Picture an arginine in a surface loop, with both chains of an antibody resting against it. It belongs to our target, a DUF6314 domain-containing protein from the Alteromonas/Salinimonas group. Two aspartates and an asparagine precede it, a tyrosine follows it, and nearby strands and loops complete the site.

Here is the target: MPGLKDFAGAWRLNRTIVQRNGETFVFEGAANFTWHEQRLKYKEVGLVMAPNGKKLPAERTYFWQAGSGGQIDVLFDDNRYFHSFSSLVPHAEHLCGKDDYKVDYVFRRWPIWESEWQVTGPRKDYAMRSRYEPD

And here is our starting binder, an antibody Fv: VH: EVQLVQSGAEVKKPGESLRISCKGSGYTSRYYMDTWVRQMPGKGLEWMGRIFPEFSDTNYSPSFQGHVTISADKSISTAYLQWSSLKASDTAMYYCARIDMRRRRGAYYWGQGTLVTVSS VL: DIQMTQSPSSLSASVGDRVTITCRASQSIDYDLNWYQQKPGKAPKLLIYAADDLQSGVPSRFSGSGSGTDFTLTISSLQPEDFATYYCQQDLYSRSYTFGQGTKVEIK

Folding the sequences together gives this model.
């Protein structure tokens, strides 16, 4: 069962993003968790392939840190709270404005792990599955 | 429920320093943001800046950058607004407000205000 | 820096009137807009958050609408206790919390 420190390092990242209308985007890249004092800076960088075959660079940054009760707190890059999870409760929901973000983490094949997102809102409706493998 | 209690009214002279406070009680979230808002006599609300006490992360409105200092002591759930040298134009009502970032849905709490009067 | 422009700056209305106040952001703020009511000598009171969500304990005659740059607060039937100044506020993450200039609603 992974704790915060177990995520540190480099990961190969593969992701599929499926829109409500069935359009599928594929992401290939890397995710890196690097220590910044008492928390991990999560940085993902890669290429998104659109259904038409166009490739676009993409990146995201989050911070992961120890929360209460053995949880991991996930924050946006501007330190706003996003969500919390643990290996015992590997799911969360976050309402950001009108957008509802639901995530499920899958750790049973550690060190290979996954995140599964469902995002719904006035202008968003997609499912996203990410697979992380040690690099 | 969070309650914010601000320090009492102040009467000061130009050039004097001042620190006013905003203390929260009740439920305390680790992830909250405190803001300061100025209201000059007969005028509207002006956002001055904010602090995330968990991270000591402060951001100022451009109009107030360099004019005030915002700080916090998270161990006592208290935010501060400070001037090193008051001006007569600092005469105003000052409000603090707290946003609980874990709840987002209407979790905005306001202090009662601190009247600061700066006159010779 | 995001500028918030309210219109009108003041209005006179009678009890029972429908009142509409508008707020325009200088760039898109999606749904990140709050509406406040302020009476003399009192702290602002949150009415609407996230553009159209009614705060607990606020009467249903208050409603908000809009997204992006153009937002509206509506009071469907003005009551005596609604004579106050109303402010919109941009609440775009941790970057800016700018208020509009305010709209004073006065008894006719």
């Amino acid at each position: 069962m992974p704790g915060l420190k177990d995520f540190a390092g480099a990961w190969r990242l593969n992701r599929t993003i499926v829109q409500r209308n069935g359009e599928t985007f594929v992401f290939e890249g890397a995710a890196n968790f690097t220590w910044h004092e008492q928390r991990l800076k999560y940085k993902e960088v890669g290429l998104v392939m659109a259904p038409n075959g166009k490739k676009l660079p993409a990146e995201r940054t989050y911070f992961w840190q120890a929360g209460s009760g053995g949880q991991i707190d996930v924050l946006f890059d501007d330190n706003r709270y996003f969500h919390s999870f643990s290996s015992l409760v590997p799911h969360a929901e976050h309402l950001c404005g009108k957008d509802d973000y639901k995530v499920d983490y899958v750790f049973r094949r550690w060190p290979i792990w996954e995140s599964e997102w469902q995002v719904t809102g006035p202008r968003k409706d997609y499912a996203m599955r990410s697979r992380y493998e040690p690099d | 429920e969070v309650q914010l209690v601000q320090s009492g009214a102040e009467v000061k002279k130009p050039g004097e320093s001042l620190r006013i406070s905003c203390k929260g009680s009740g439920y305390t979230s680790r992830y909250y943001m405190d803001t300061w808002v100025r209201q000059m006599p007969g005028k509207g609300l002006e956002w001055m800046g904010r602090i995330f006490p968990e991270f000591s992360d402060t951001n100022y409105s451009p109009s107030f950058q360099g004019h005030v200092t915002i700080s916090a002591d998270k161990s006592i759930s208290t935010a501060y607004l400070q001037w090193s040298s008051l001006k007569a134009s600092d005469t105003a009502m000052y409000y603090c407000a707290r946003i609980d970032m874990r709840r987002r849905r209407g979790a905005y709490y306001w202090g009662q205000g601190t009247l600061v009067t700066v006159s010779s | 820096d995001i500028q918030m422009t309210q219109s009108p700056s003041s209005l006179s209305a009678s009890v029972g009137d429908r009142v509409t106040i508008t707020c325009r952001a200088s760039q898109s703020i999606d749904y990140d807009l709050n509406w406040y009511q302020q009476k003399p000598g009192k702290a602002p009171k949150l009415l609407i958050y996230a553009a159209d969500d009614l705060q607990s304990g606020v009467p249903s005659r208050f409603s908000g609408s809009g997204s992006g740059t153009d937002f509206t607060l509506t009071i469907s039937s003005l009551q005596p206790e609604d004579f106050a100044t109303y402010y919109c506020q941009q609440d775009l993450y941790s970057r800016s919390y700018t208020f509009g200039q305010g709209t004073k609603v006065e008894i006719k």

Every structure and every effect on binding that I describe is a computed guess, presumably a sensible one, and nothing has been measured. I call the binder's residues heavy or light, and number them sequentially along each chain rather than by an antibody scheme. Each trial makes replacements in the template, meaning the best design so far.

Trial 1 is light S94R, in CDR-L3, and the result is a large predicted loss. The serine lies against target R80, the arginine we began with. The variant cannot be placed reliably on the target, so we have no new contacts to read, but a long positive side chain would plausibly crowd and repel that neighbour. We keep the serine.

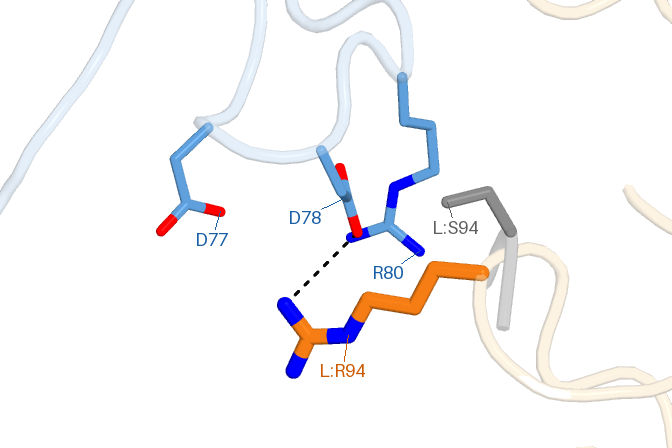
Light S94R beside target D77, D78 and R80, with the old side chain gray, the new one orange and the target's residues blue. Here and below, any dashes link polar atoms that lie close in one sampled model; only those that persist from model to model count as bonds in the text.

In trial 2 we make light D30G, in CDR-L1, and computed binding goes down sharply. The aspartate forms a salt bridge with R123, in a target loop, whereas the glycine variant has no dependable placement. Losing the charge pair may be responsible, and glycine may also loosen the binder's loop. The template stands.

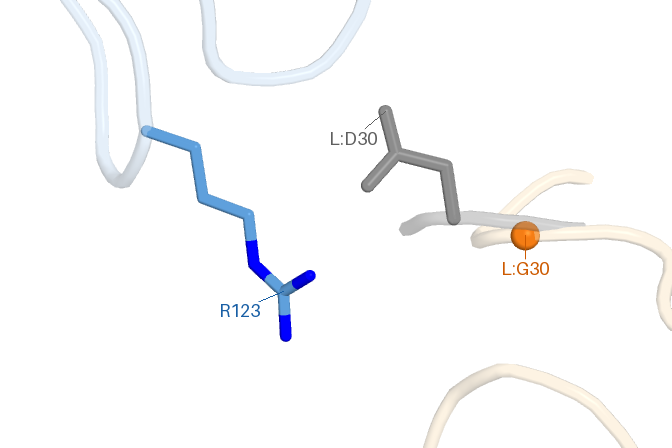
Light D30G with target R123.

Trial 3, light S94G, makes the modelled interaction much weaker. The side chain that touches target R80 is gone, and the arrangement of the complex is again uncertain. Bulk and charge cannot explain both this result and the arginine's, so I suspect that serine supplies a close fit or a loop shape that neither substitute preserves. Serine stays.

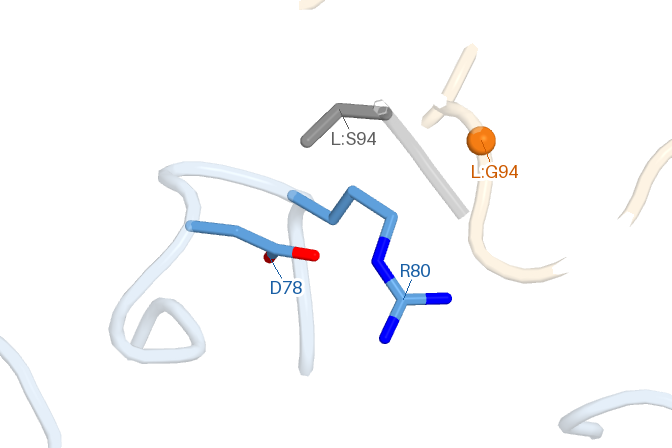
Light S94G near target D78 and R80.

With trial 4 we move to CDR-H3 for heavy R105K, and predicted binding is reduced. The arginine leans on L95, in a target strand; with lysine, there is no trustworthy complex to inspect. Since both are positive, arginine's reach or its flat end may be what counts here. We leave it in place.

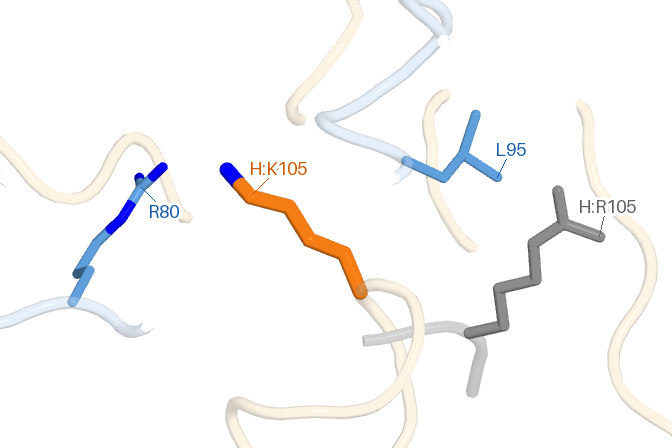
Heavy R105K, overlaid on the earlier design's pose, with target R80 and L95.

Trial 5 combines heavy R102W in CDR-H3 with light Y31L in CDR-L1, and the pair is predicted to be severely damaging. In the template, heavy R102 lies against target Y81 and hydrogen-bonds to it, while light Y31 covers target K98 and P122. The variant settles into no convincing position. Either the loss of a flexible cation or the loss of an aromatic face could matter, and this trial cannot separate them. Neither replacement is kept.

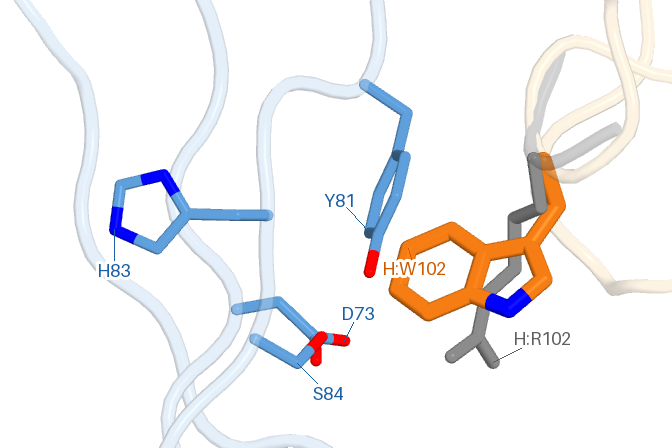
Heavy R102W, overlaid on the earlier design's pose, with target D73, Y81, H83 and S84.

Trial 6 is heavy R102K, and it brings a predicted gain. Lysine still rests on target Y81, although the arginine's hydrogen bond disappears. A long cationic side chain is a reasonable partner for an aromatic ring, but that describes both residues, and the contacts do not explain the preference. Heavy K102 enters the template.

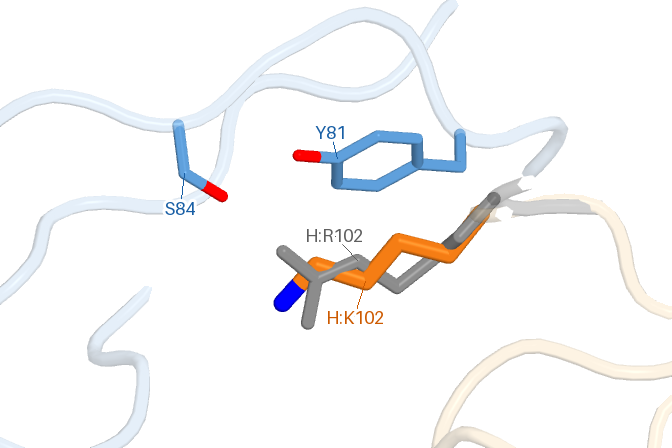
Heavy R102K next to target Y81 and S84.

In trial 7, heavy M101T in CDR-H3 comes with light Y93D in CDR-L3, and computed binding goes up. Threonine retains methionine's contact with target R80 and adds a hydrogen bond to the backbone of target Y81. The light tyrosine also touches target R80, but the aspartate sits against target D78 instead, near the like charges of both that residue and target D77.

Elsewhere, the backbone of light L92 gains a hydrogen bond to target R80, and framework residue light S67 gains one to target R123, while light D30 comes close to the similarly negative target D99. Perhaps the new hydrogen bonds outweigh the repulsion, though we cannot credit either replacement alone. Both go forward.

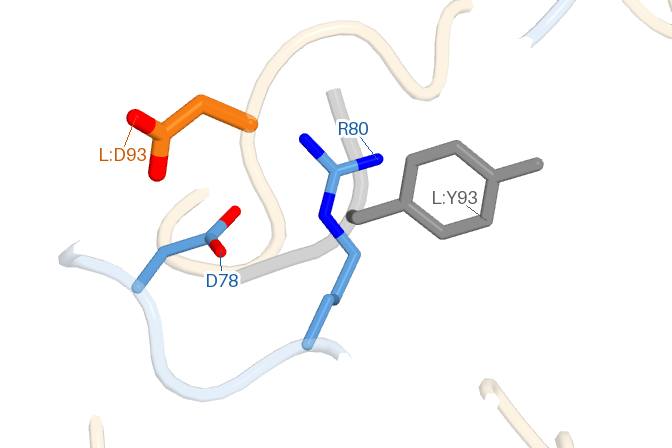
Light Y93D with target D78 and R80, the old binder overlaid on the new pose.

Trial 8 puts light S94R into this updated template, and the modelled interaction gets weaker. By now the serine nestles against target D78 and R80, with hydrogen bonds to that aspartate involving both backbone and side chain. Arginine only grazes target D78. Light L92 also loses its bond to target R80, and light D93 loses its packing on target D78 and draws away from target D77. The larger residue seems to pry the loop off the surface, and we retain serine.

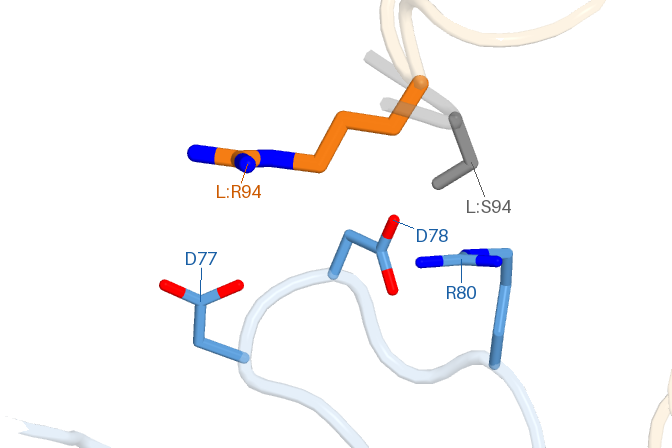
Light S94R among target D77, D78 and R80.

For trial 9, heavy R104V in CDR-H3, predicted binding is essentially unchanged. Neither residue holds a consistent contact with the target in this comparison, which probably explains why such different chemistry is tolerated. The template keeps its arginine.

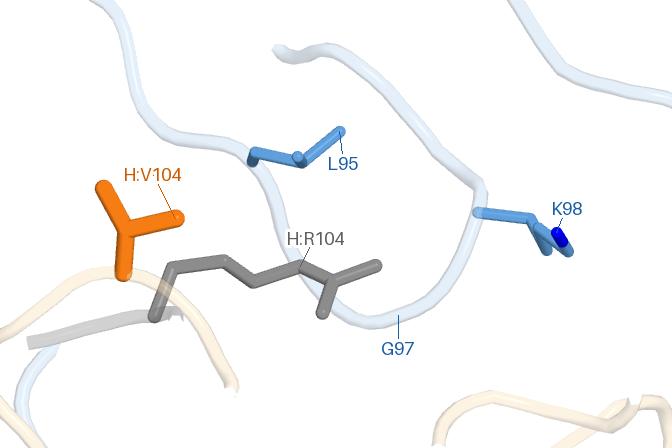
Heavy R104V with target L95, G97 and K98.

Trial 10 takes us to CDR-H2 with heavy F52W, a large predicted loss. Phenylalanine lies across target N79 and R80. Tryptophan preserves those contacts, reaches target D78 and hydrogen-bonds to its backbone, while light D93 moves away from the like charge of target D77. That all sounds favorable, so the contacts do not account for the outcome; the bigger ring might strain the fit. We stay with phenylalanine.

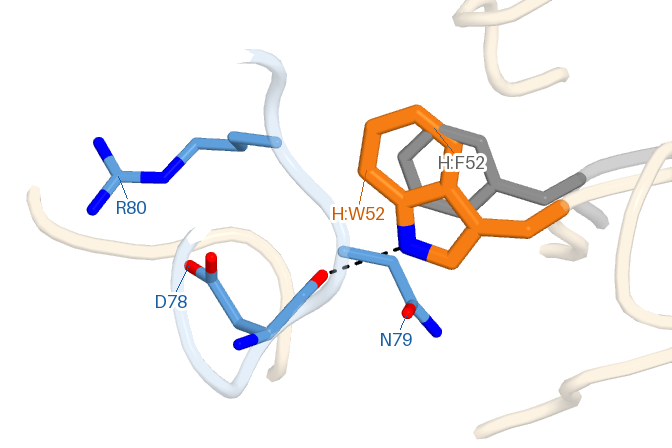
Heavy F52W against target D78, N79 and R80.

Trial 11 is heavy F52L, and computed binding goes down. Leucine touches target N79 but no longer target R80, and light D93 slips off target D78 and away from target D77. Taken with the tryptophan, this suggests a space suited to the size and flatness of a phenyl ring, so heavy F52 remains.

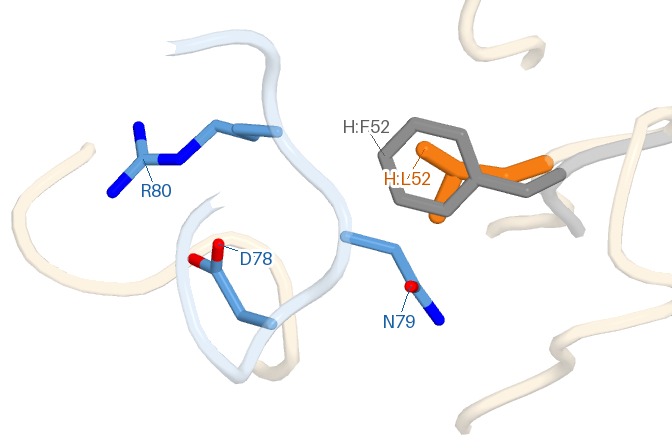
Heavy F52L with target D78, N79 and R80.

Trial 12 pairs heavy Y31N in CDR-H1 with light D53W in CDR-L2, and predicted binding is reduced. The heavy tyrosine hydrogen-bonds to target Q65 and D73 and spreads over target D73, L75 and Y81; asparagine keeps only the last of these contacts. On the light chain, a salt bridge to target K98 gives way to tryptophan packing against target L95 and K98. Either sacrifice could explain the result, and we adopt neither replacement.

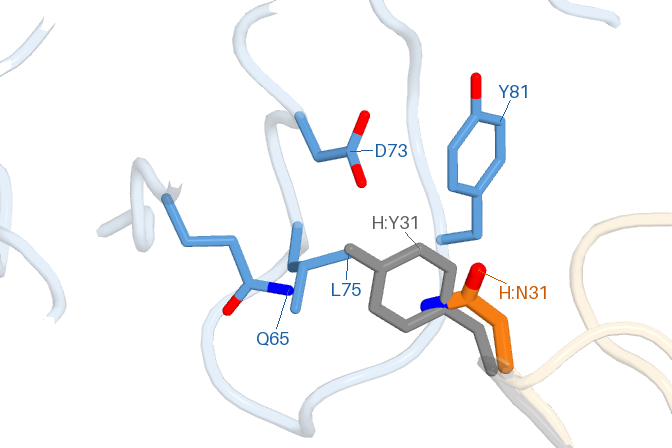
Heavy Y31N with target Q65, D73, L75 and Y81.

In trial 13, heavy F55W in CDR-H2, the modelled interaction gets stronger. Both rings lie against target R39, Q65, L75 and N79, but tryptophan also hydrogen-bonds to target Q65. Its neighbours gather around that glutamine too: heavy Y31 now presses against it and heavy E54 hydrogen-bonds to it, although light S94 gives up a bond to target D78. A broad ring carrying a donor appears to suit this partly greasy, partly polar patch. Heavy W55 joins the template.

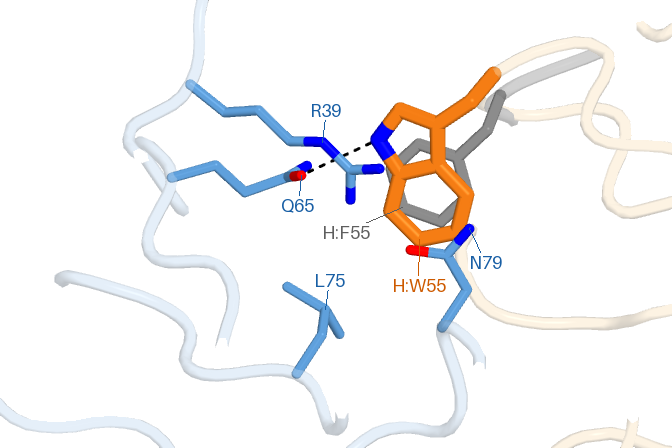
Heavy F55W with target R39, Q65, L75 and N79.

Trial 14, heavy D57S in the same loop, is predicted to be tolerated, with little change either way. Serine hydrogen-bonds to target N79 just as aspartate does, suggesting that a small polar group suffices without the charge. The template retains aspartate.

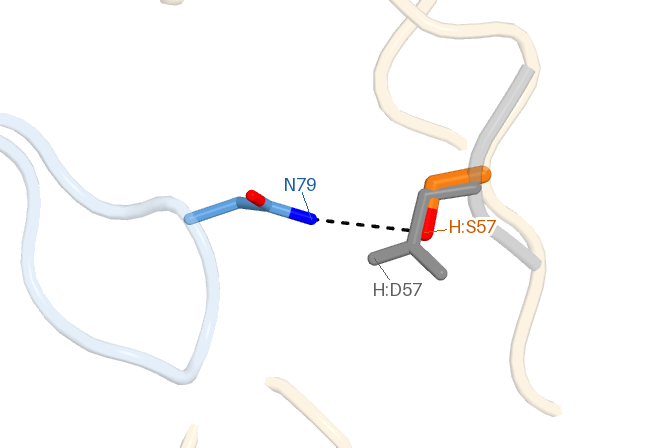
Heavy D57S beside target N79.

Trial 15 is heavy K102M, and computed binding drops steeply. Lysine rests on target Y81, while the methionine variant has no reliable placement. Methionine is similar in length but uncharged, so I infer that the positive charge matters. That would also fit the tryptophan trial, though it does not tell us why lysine outperforms arginine. We keep lysine.

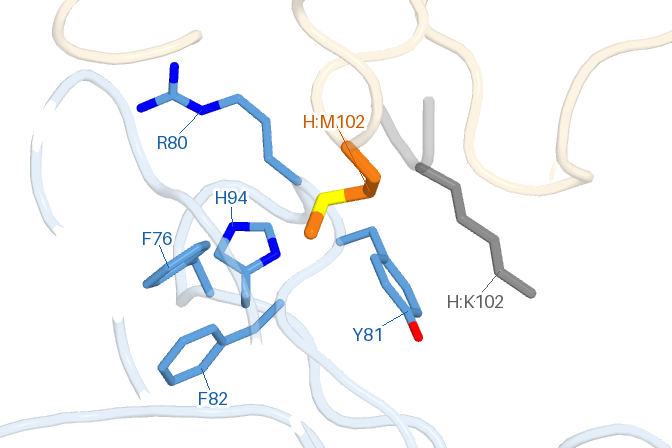
Heavy K102M, overlaid on the earlier design's pose, with target F76, R80, Y81, F82 and H94.

Our best design therefore carries heavy F55W, M101T and R102K together with light Y93D. Its predicted binding is greatly improved over the start, and its interface is modelled with confidence.

Here is its sequence: VH: EVQLVQSGAEVKKPGESLRISCKGSGYTSRYYMDTWVRQMPGKGLEWMGRIFPEWSDTNYSPSFQGHVTISADKSISTAYLQWSSLKASDTAMYYCARIDTKRRRGAYYWGQGTLVTVSS VL: DIQMTQSPSSLSASVGDRVTITCRASQSIDYDLNWYQQKPGKAPKLLIYAADDLQSGVPSRFSGSGSGTDFTLTISSLQPEDFATYYCQQDLDSRSYTFGQGTKVEIK

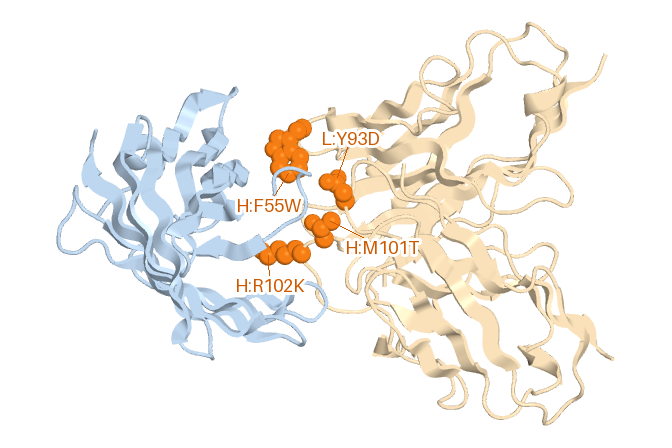
The whole final complex, with the target pale blue, the binder pale orange and the side chains that differ from the start as orange spheres.

So what does this target want? Around its loop from D77 to Y81, the predictions favor a close fit: phenylalanine at heavy 52, serine at light 94, and a positive side chain, preferably lysine, at heavy 102. Threonine at heavy 101 and aspartate at light 93 are favored as a pair. Over target Q65 and L75, the predictions favor aromatics that can hydrogen-bond, with tryptophan at heavy 55 and probably tyrosine at heavy 31. Target K98 is met by light Y31, D52 and D53, though none is tested alone. Light D30 and heavy R105 are preferred to the substitutes tried, even though their original contacts are absent from the final model.

There is some freedom at heavy 57, which accepts serine, and at heavy 104, which accepts valine when tried, although its arginine reaches the backbone of target E93 in the final model. What the predictions discourage is resizing heavy 52, removing the charge at heavy 102, putting glycine at light 30, or exchanging the serine at light 94 for either glycine or arginine.